The starting design is a nanobody aimed at a BrnT family toxin from the Microgenomates group. Both chains are numbered sequentially, not by an antibody numbering scheme.

Target: MTVIKSLVWDDWNIDHIARHNVNPEEVEWVCSTRNVFAKGKQGTYKVIGQTQSGRYLTVIVAPRGRGWFYPVTARDSDKKEKRNVKNKIRT

Starting nanobody: QVQLVESGGGLVQAGGSLRLSCAASGFTSDRLLMRWYRQAPGKEREWVAAIISRTGSTYYADSVKGRFTISRDNAKNTVYLQMNSLKPEDTAVYYCNVLDYSRPGSPGSYWGQGTQVTVSA

The predicted pose of the binder on its target:
């Protein structure tokens, strides 16, 4: 059911998300469970959802083809993004 | 076969220090995110600190910043957690964890058995 089949990790993006206190497992969870998936700037996509612990994350991903995506950055969601997720995927 | 063995836990008075070790063997990649987690009785396991093996970059949970230091011995493939200014709230089982991100789409996560840290008032 998800557009994202797999995520690509390297030293750069692991280091980048760690600056926001985000672990790769949190990004994997958000991208593979119920989320808001929307077009972003310059061919990227915004993925908004909750981690297993309930933390709201916004993940920016770049497509790599055939359902593979590269997480460019991840951060805590803002108020508007949290509201959007609550309205669409609250269970 | 991948193995993670923690050591260095024990009983210490508040304000004291401990150094935890995690001997990691069986990894064939240097693309490793090496981490410490802890779990207090009745609580969820929480992340404490991380080091990226290739870059040496370190990251810490807010609750331990300035008190704990994660480091790695490249020659021995051993990860350390130096814990200073210990508080009773730091009492937990501490787990070594390694995330192997060398394979796209299937990062492997490995856990040690844990080592008990008890901080008395």

The nanobody sits against two helical stretches of the target. In CDR1, Leu33 rests on the target's Ile14 and Pro24, while Arg35 forms a salt bridge with its Glu25. CDR2 meets the target's Asp11, Ile14, Asp15 and Ala18, and CDR3 extends to its Leu7, Trp9 and Trp68. All structures and outcomes here are computed predictions, untested by experiment.

## Design 1: Y101M+P104E

The nanobody's Tyr101 lies against the target's Trp9, Asp10, Asp11 and Ile14 and hydrogen-bonds to Asp11. Its Pro104 rests on the target's Trp68. Following Y101M+P104E, the target is predicted to be bound far more weakly than by the starting design.

No reliable binding position emerges. Methionine lacks tyrosine's ring and hydroxyl, and glutamate adds charge and flexibility, so either could be responsible.

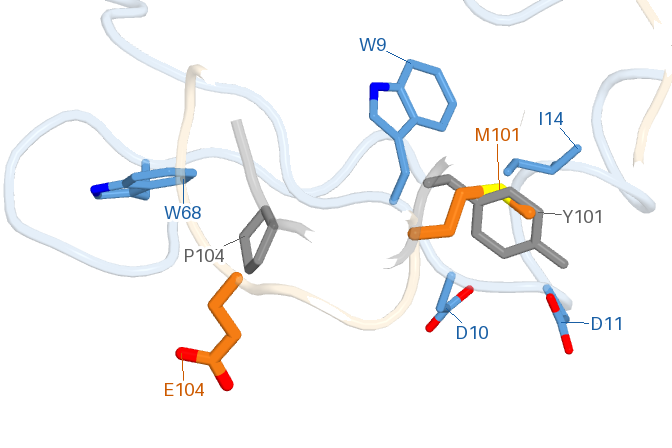
Y101M+P104E near the target's Trp9, Asp10, Asp11, Ile14 and Trp68, with old side chains in gray, new ones in orange and target residues in blue. Dashes in these pictures mark polar contacts in a single prediction; some don't hold up in repeat predictions, and the text doesn't count them.

## Design 2: Y101G

Y101G, built from the starting design, removes the side chain that meets the target's Trp9, Asp10, Asp11 and Ile14. It is predicted to be the far weaker binder.

Again, no convincing complex forms. This mutation stands alone, which suggests that the interface depends on the tyrosine's packing, its hydrogen bond or both.

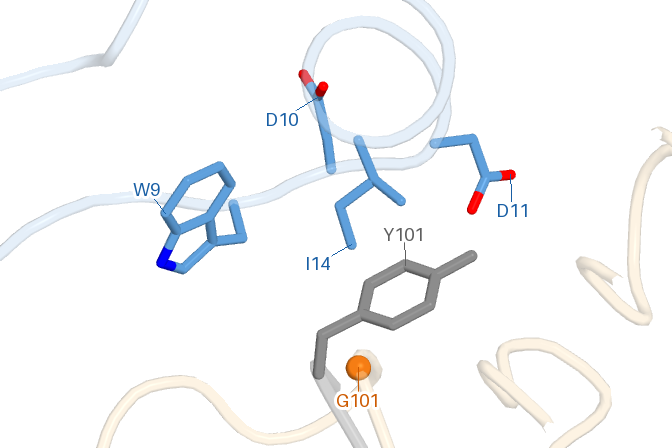
Y101G laid onto the earlier pose, with the target's Trp9, Asp10, Asp11 and Ile14.

## Design 3: P107V

Pro107 in CDR3 only grazes the target's Trp9 and Glu28. In the predictions, P107V appears to boost binding, making it the best design so far.

Val107 settles against the target's Trp9, and the nanobody's Tyr59 adds packing on the target's Asp15. A branched hydrophobic side chain probably suits the tryptophan's surface, and losing proline may let the loop adjust.

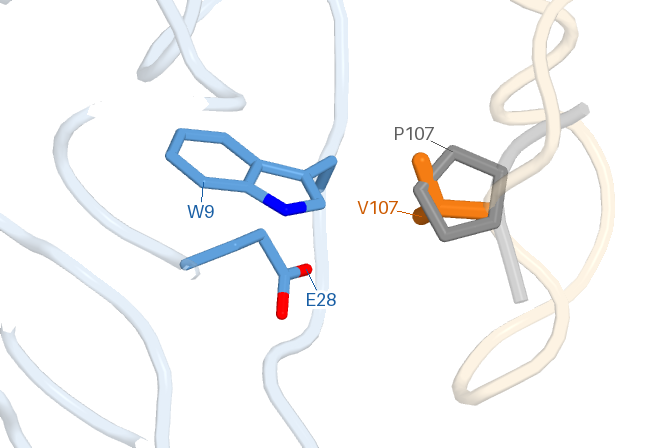
P107V beside the target's Trp9 and Glu28.

## Design 4: Y101L

With Val107 kept, leucine replaces the nanobody's Tyr101 against the target's Trp9, Asp10, Asp11 and Ile14. Versus the best design so far, Y101L is expected to bind far worse.

The nanobody's placement becomes uncertain. Hydrophobic bulk alone seems insufficient: leucine is shorter, is not flat and cannot hydrogen-bond to the target's Asp11.

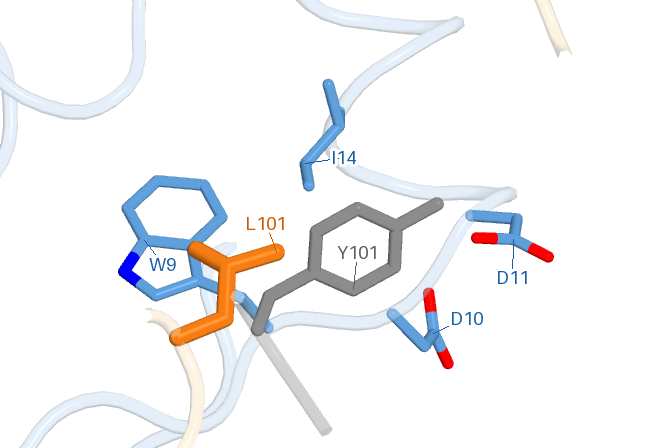
Y101L with the target's Trp9, Asp10, Asp11 and Ile14.

## Design 5: Y101R

Arginine now replaces Tyr101, whose neighbors on the target include the acidic Asp10 and Asp11. With Y101R, predicted binding falls far below that of the best design so far.

There is no dependable pose. Arginine could in principle pair with an aspartate, but its flexible, charged side chain may be a poor cover for the target's Trp9 and Ile14.

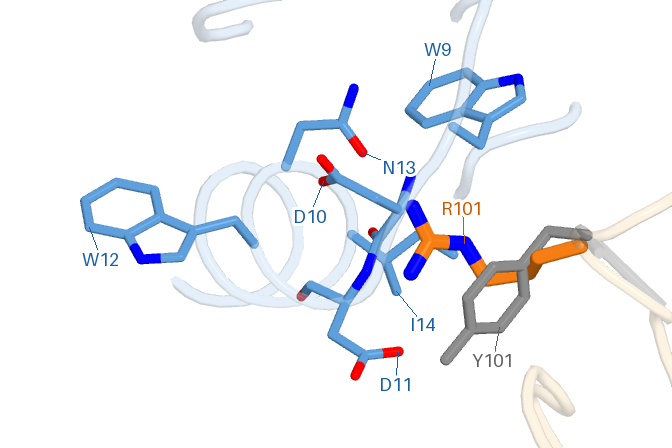
Y101R laid onto the earlier pose, with the target's residues from Trp9 to Ile14.

## Design 6: Y101L+V107G

The nanobody's Tyr101 and Val107 both touch the target's Trp9. Built from the best design so far, Y101L+V107G is computed to be the much weaker binder.

It finds no clear position on the target. Y101L does the same alone, so this says little about Gly107.

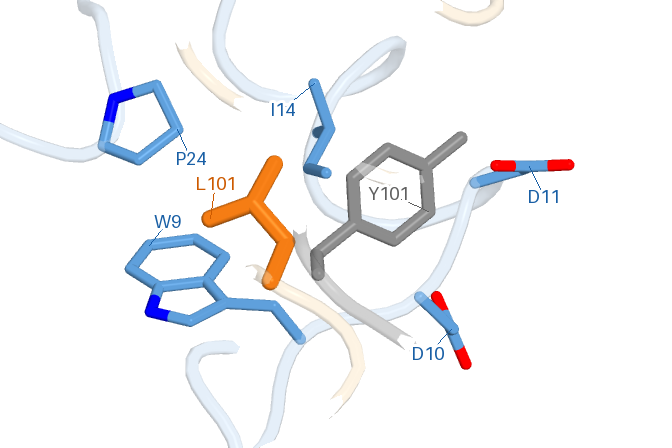
Y101L with the target's Trp9, Asp10, Asp11, Ile14 and Pro24.

## Design 7: R35W

The nanobody's Arg35 makes the salt bridge to the target's Glu25. In the predictions, R35W appears roughly neutral, and it is not carried forward.

Trp35 lies against the target's Ala18, Val22 and Asn23. The nanobody's Leu33 reaches the target's Ala18, and two framework residues join in: Tyr37 hydrogen-bonds to the target's Asn23, and Trp47 meets its Asn21. These gains may simply offset the lost salt bridge and a lost contact between the nanobody's Thr55 and the target's Asp11.

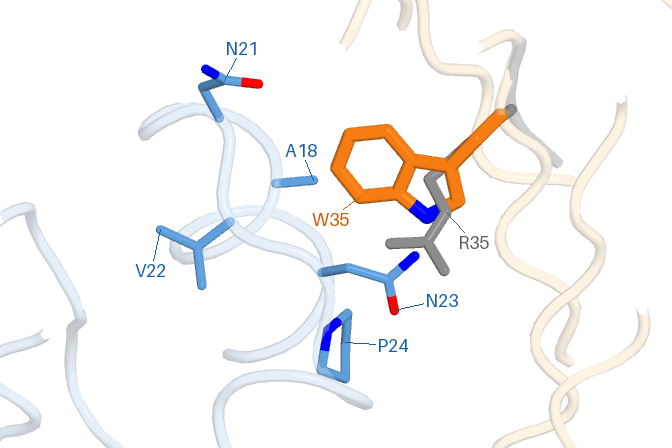
R35W, with the old binder laid onto the new pose, near the target's Ala18 and Asn21 to Pro24.

## Design 8: R35I+G105Y

The nanobody's Arg35 again gives up its partner, the target's Glu25, while Gly105, which brushes the target's Ser6 and Leu7, becomes tyrosine. Versus the best design so far, R35I+G105Y is predicted to bind far better, and it takes over.

Tyr105 lies against the target's Glu25 and Glu28, while Ile35 makes no consistent contact. The framework contacts from Tyr37 and Trp47 return. They appear with both replacements of Arg35, so removing the arginine may let the framework approach. The gain cannot be assigned to either mutation alone.

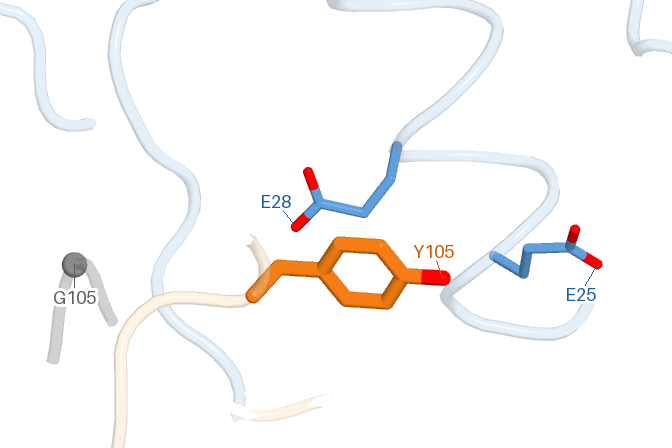
G105Y, with the old binder laid onto the new pose, beside the target's Glu25 and Glu28.

## Design 9: Y105N+S109G

In the design carrying Ile35, Tyr105 and Val107, Tyr105 covers the target's Glu25 and Glu28, and Ser109 has no regular partner. Following Y105N+S109G, the target is expected to be bound far less well.

No trustworthy complex results. Asparagine offers less packing surface and glycine may loosen CDR3, but the two effects cannot be separated.

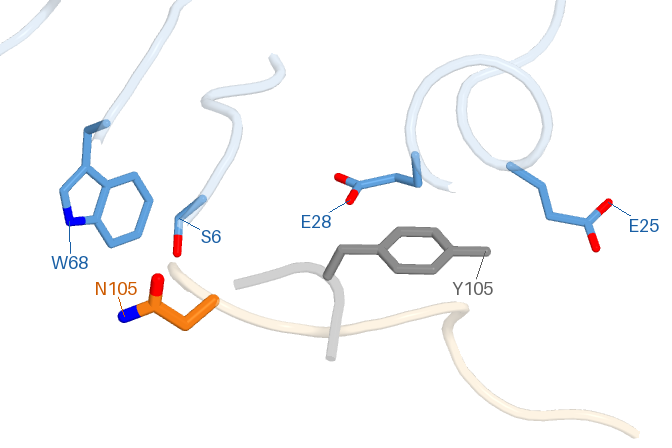
Y105N laid onto the earlier pose, with the target's Ser6, Glu25, Glu28 and Trp68.

## Design 10: I52H+Y101F

The nanobody's Ile52 rests on the target's Ile14, and Tyr101 holds its usual patch, including the hydrogen bond to the target's Asp11. Compared with the best design so far, I52H+Y101F is the far weaker predicted binder.

Phe101 contacts the target's Trp9, Ile14 and Pro24 but loses Asp10 and Asp11. His52 touches the target's Asp11, Ile14 and Asp15, and the nanobody's Thr55 and Tyr59 gain hydrogen bonds to that Asp15. The ring may be enough to preserve a pose, while the missing hydroxyl, the more polar histidine or both weaken it.

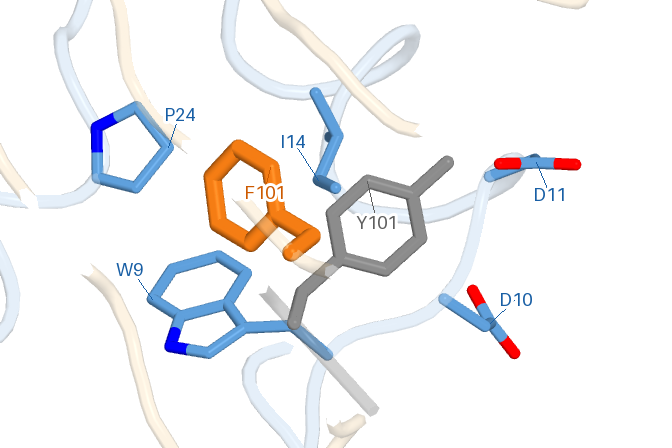
Y101F with the target's Trp9, Asp10, Asp11, Ile14 and Pro24.

## Design 11: Y59R

Tyr59 in CDR2 hydrogen-bonds to the target's Asp15 and lies against both Asp15 and Ala18. Computationally, Y59R appears to compromise binding and is dropped.

Arg59 keeps the contact with the target's Ala18 but hydrogen-bonds to its Asn23 instead of Asp15. The nanobody's Tyr37 loses its own bond to that asparagine, so the arginine probably costs two useful interactions while supplying one.

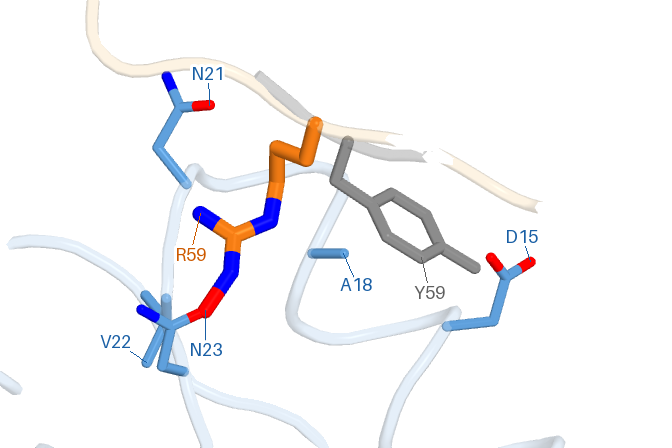
Y59R near the target's Asp15, Ala18, Asn21, Val22 and Asn23.

## Design 12: Y101D+P104H

These mutations replace the nanobody's Tyr101, beside the target's Asp10 and Asp11, and Pro104, on the target's Trp68. Versus the best design so far, Y101D+P104H is predicted to bind far worse.

The pose is unresolved. Asp101 removes the ring and would bring negative charge to an acidic patch, which could explain the result whatever His104 does.

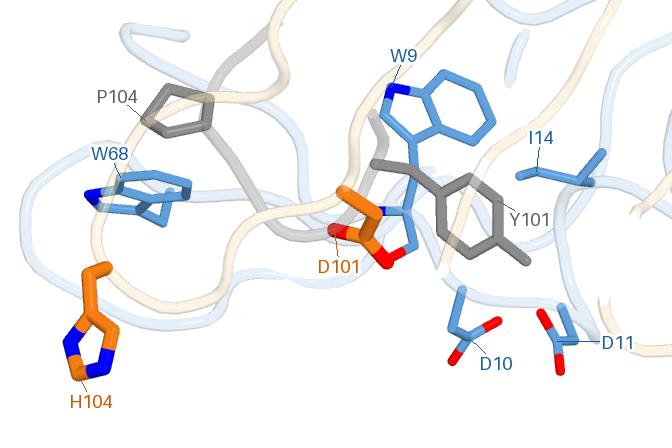
Y101D+P104H laid onto the earlier pose, with the target's Trp9, Asp10, Asp11, Ile14 and Trp68.

## Design 13: L33G+Y105N

The nanobody's Leu33 sits on the target's Ile14 and Pro24, and its Tyr105 on the target's Glu25 and Glu28. After L33G+Y105N, modelled binding is far weaker than for the best design so far.

The nanobody docks differently, with Gly33 just grazing the target's Glu25 and Asn105 making no lasting contact. Lost packing at either position could cause the shift.

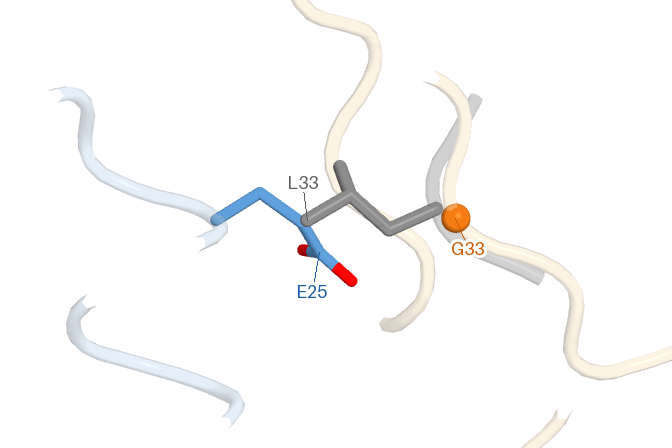
L33G, with the old binder laid onto the new pose, near the target's Glu25.

## Design 14: Y101R

Y101R returns, now alongside Ile35 and Tyr105, again replacing the ring on the target's Trp9, Asp10, Asp11 and Ile14. It is predicted to be far weaker than the best design so far.

As before, no reliable pose forms. The added contacts elsewhere apparently cannot compensate for the tyrosine.

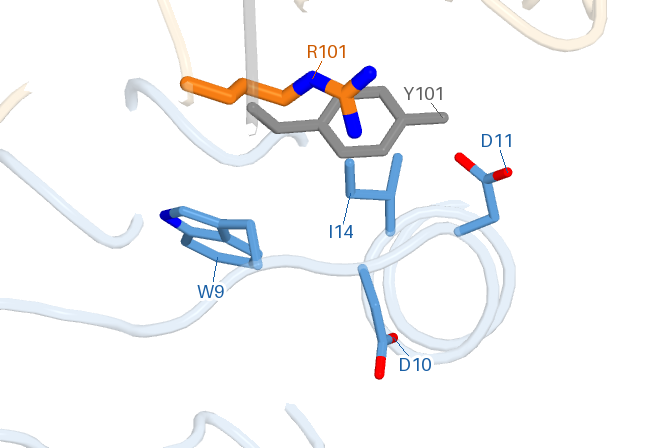
Y101R with the target's Trp9, Asp10, Asp11 and Ile14.

## Design 15: T55Y+Y59R

In CDR2, Thr55 touches the target's Asp11, while Tyr59 engages its Asp15 and Ala18. In the predictions, T55Y+Y59R appears to compromise binding severely.

The nanobody has no well-defined position. Y59R alone keeps a pose and costs less, so the bulky Tyr55 probably adds to the damage, at least in this combination.

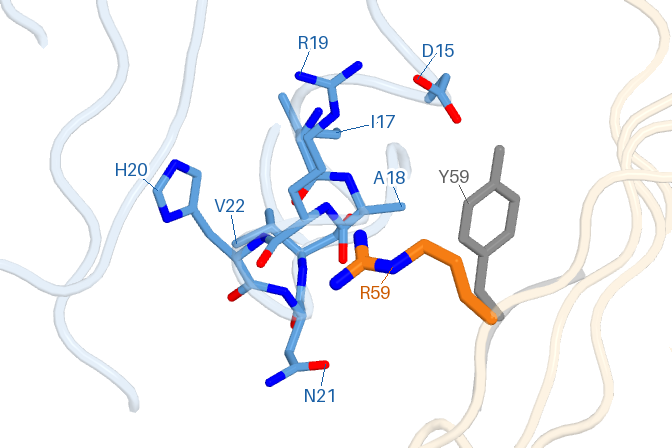
Y59R laid onto the earlier pose, with the target's Asp15 and Ile17 to Val22.

## Design 16: L99F+Y105G

The nanobody's Leu99 touches only the target's Pro24, while Tyr105 covers its Glu25 and Glu28. Versus the best design so far, L99F+Y105G is predicted to bind better, and both mutations are kept.

Phe99 spans the target's Trp9, Ile14, Pro24, Glu25 and Glu28, while Gly105 only skims its Trp68. The nanobody's Asn97 and Trp111 gain hydrogen bonds to the target's Asn23 and Glu25, respectively, and Val107 meets the target's Glu28. The phenyl ring plausibly fills the center of the site and takes over from Tyr105, though neither mutation is tried alone.

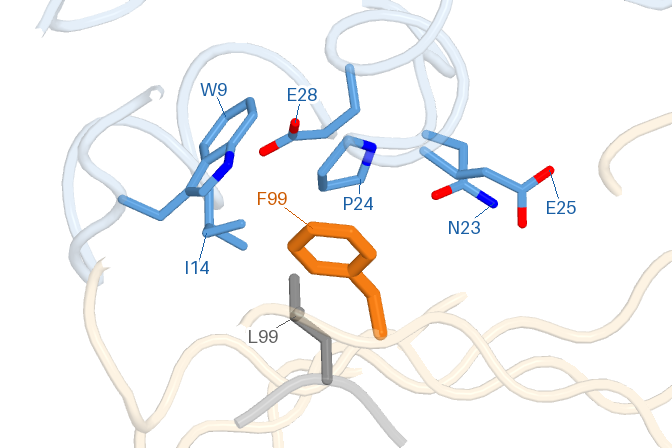
L99F among the target's Trp9, Ile14, Asn23, Pro24, Glu25 and Glu28.

## The resulting design

Design 16 is the best overall. It differs from the start by R35I+L99F+P107V and is predicted to bind far better, with a confidently modelled interface.

Final nanobody: QVQLVESGGGLVQAGGSLRLSCAASGFTSDRLLMIWYRQAPGKEREWVAAIISRTGSTYYADSVKGRFTISRDNAKNTVYLQMNSLKPEDTAVYYCNVFDYSRPGSVGSYWGQGTQVTVSA

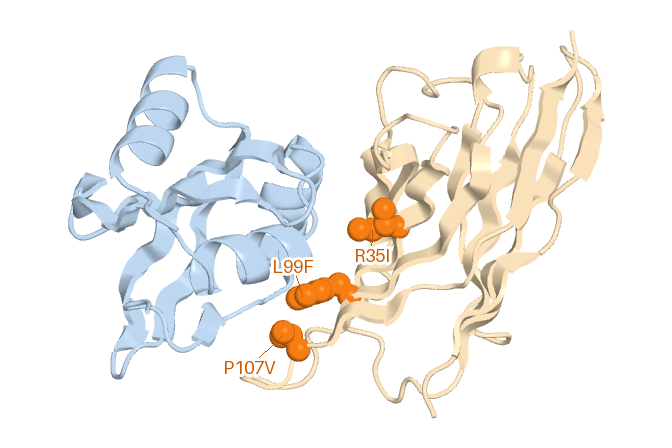
The final complex, with the target in pale blue, the nanobody in pale orange and side chains that differ from the start as orange spheres.

## What this target wants

The predictions favor aromatic and hydrophobic cover over the target's Trp9, Ile14 and Pro24, with hydrogen bonds around it. The nanobody's Tyr101 is the clearest requirement, supplying both a ring and a bond to the target's Asp11. Every design that replaces it fares far worse. The best design also uses Phe99, Leu33 and Ile52 for packing, with a branched Val107 at the edge.

Around that core, the predictions favor Tyr59 on the target's Asp15 and an uncharged Ile35 beside Tyr37 and Trp47, which engage the target's Asn21 to Asn23 loop. The nanobody's Arg31 and Arg54 form salt bridges with the target's Asp11, and its Ser109 and Trp111 hydrogen-bond to the target's Glu25, though these roles are not tested individually. Position 105 can be glycine when Phe99 is present.

The predictions argue against adding arginine just because the target is acidic: it weakens modelled binding at nanobody positions 59 and 101, and the original Arg35 salt bridge is dispensable. Gly33, His52, Tyr55 and Asn105 also merit caution, although each is seen only alongside another mutation.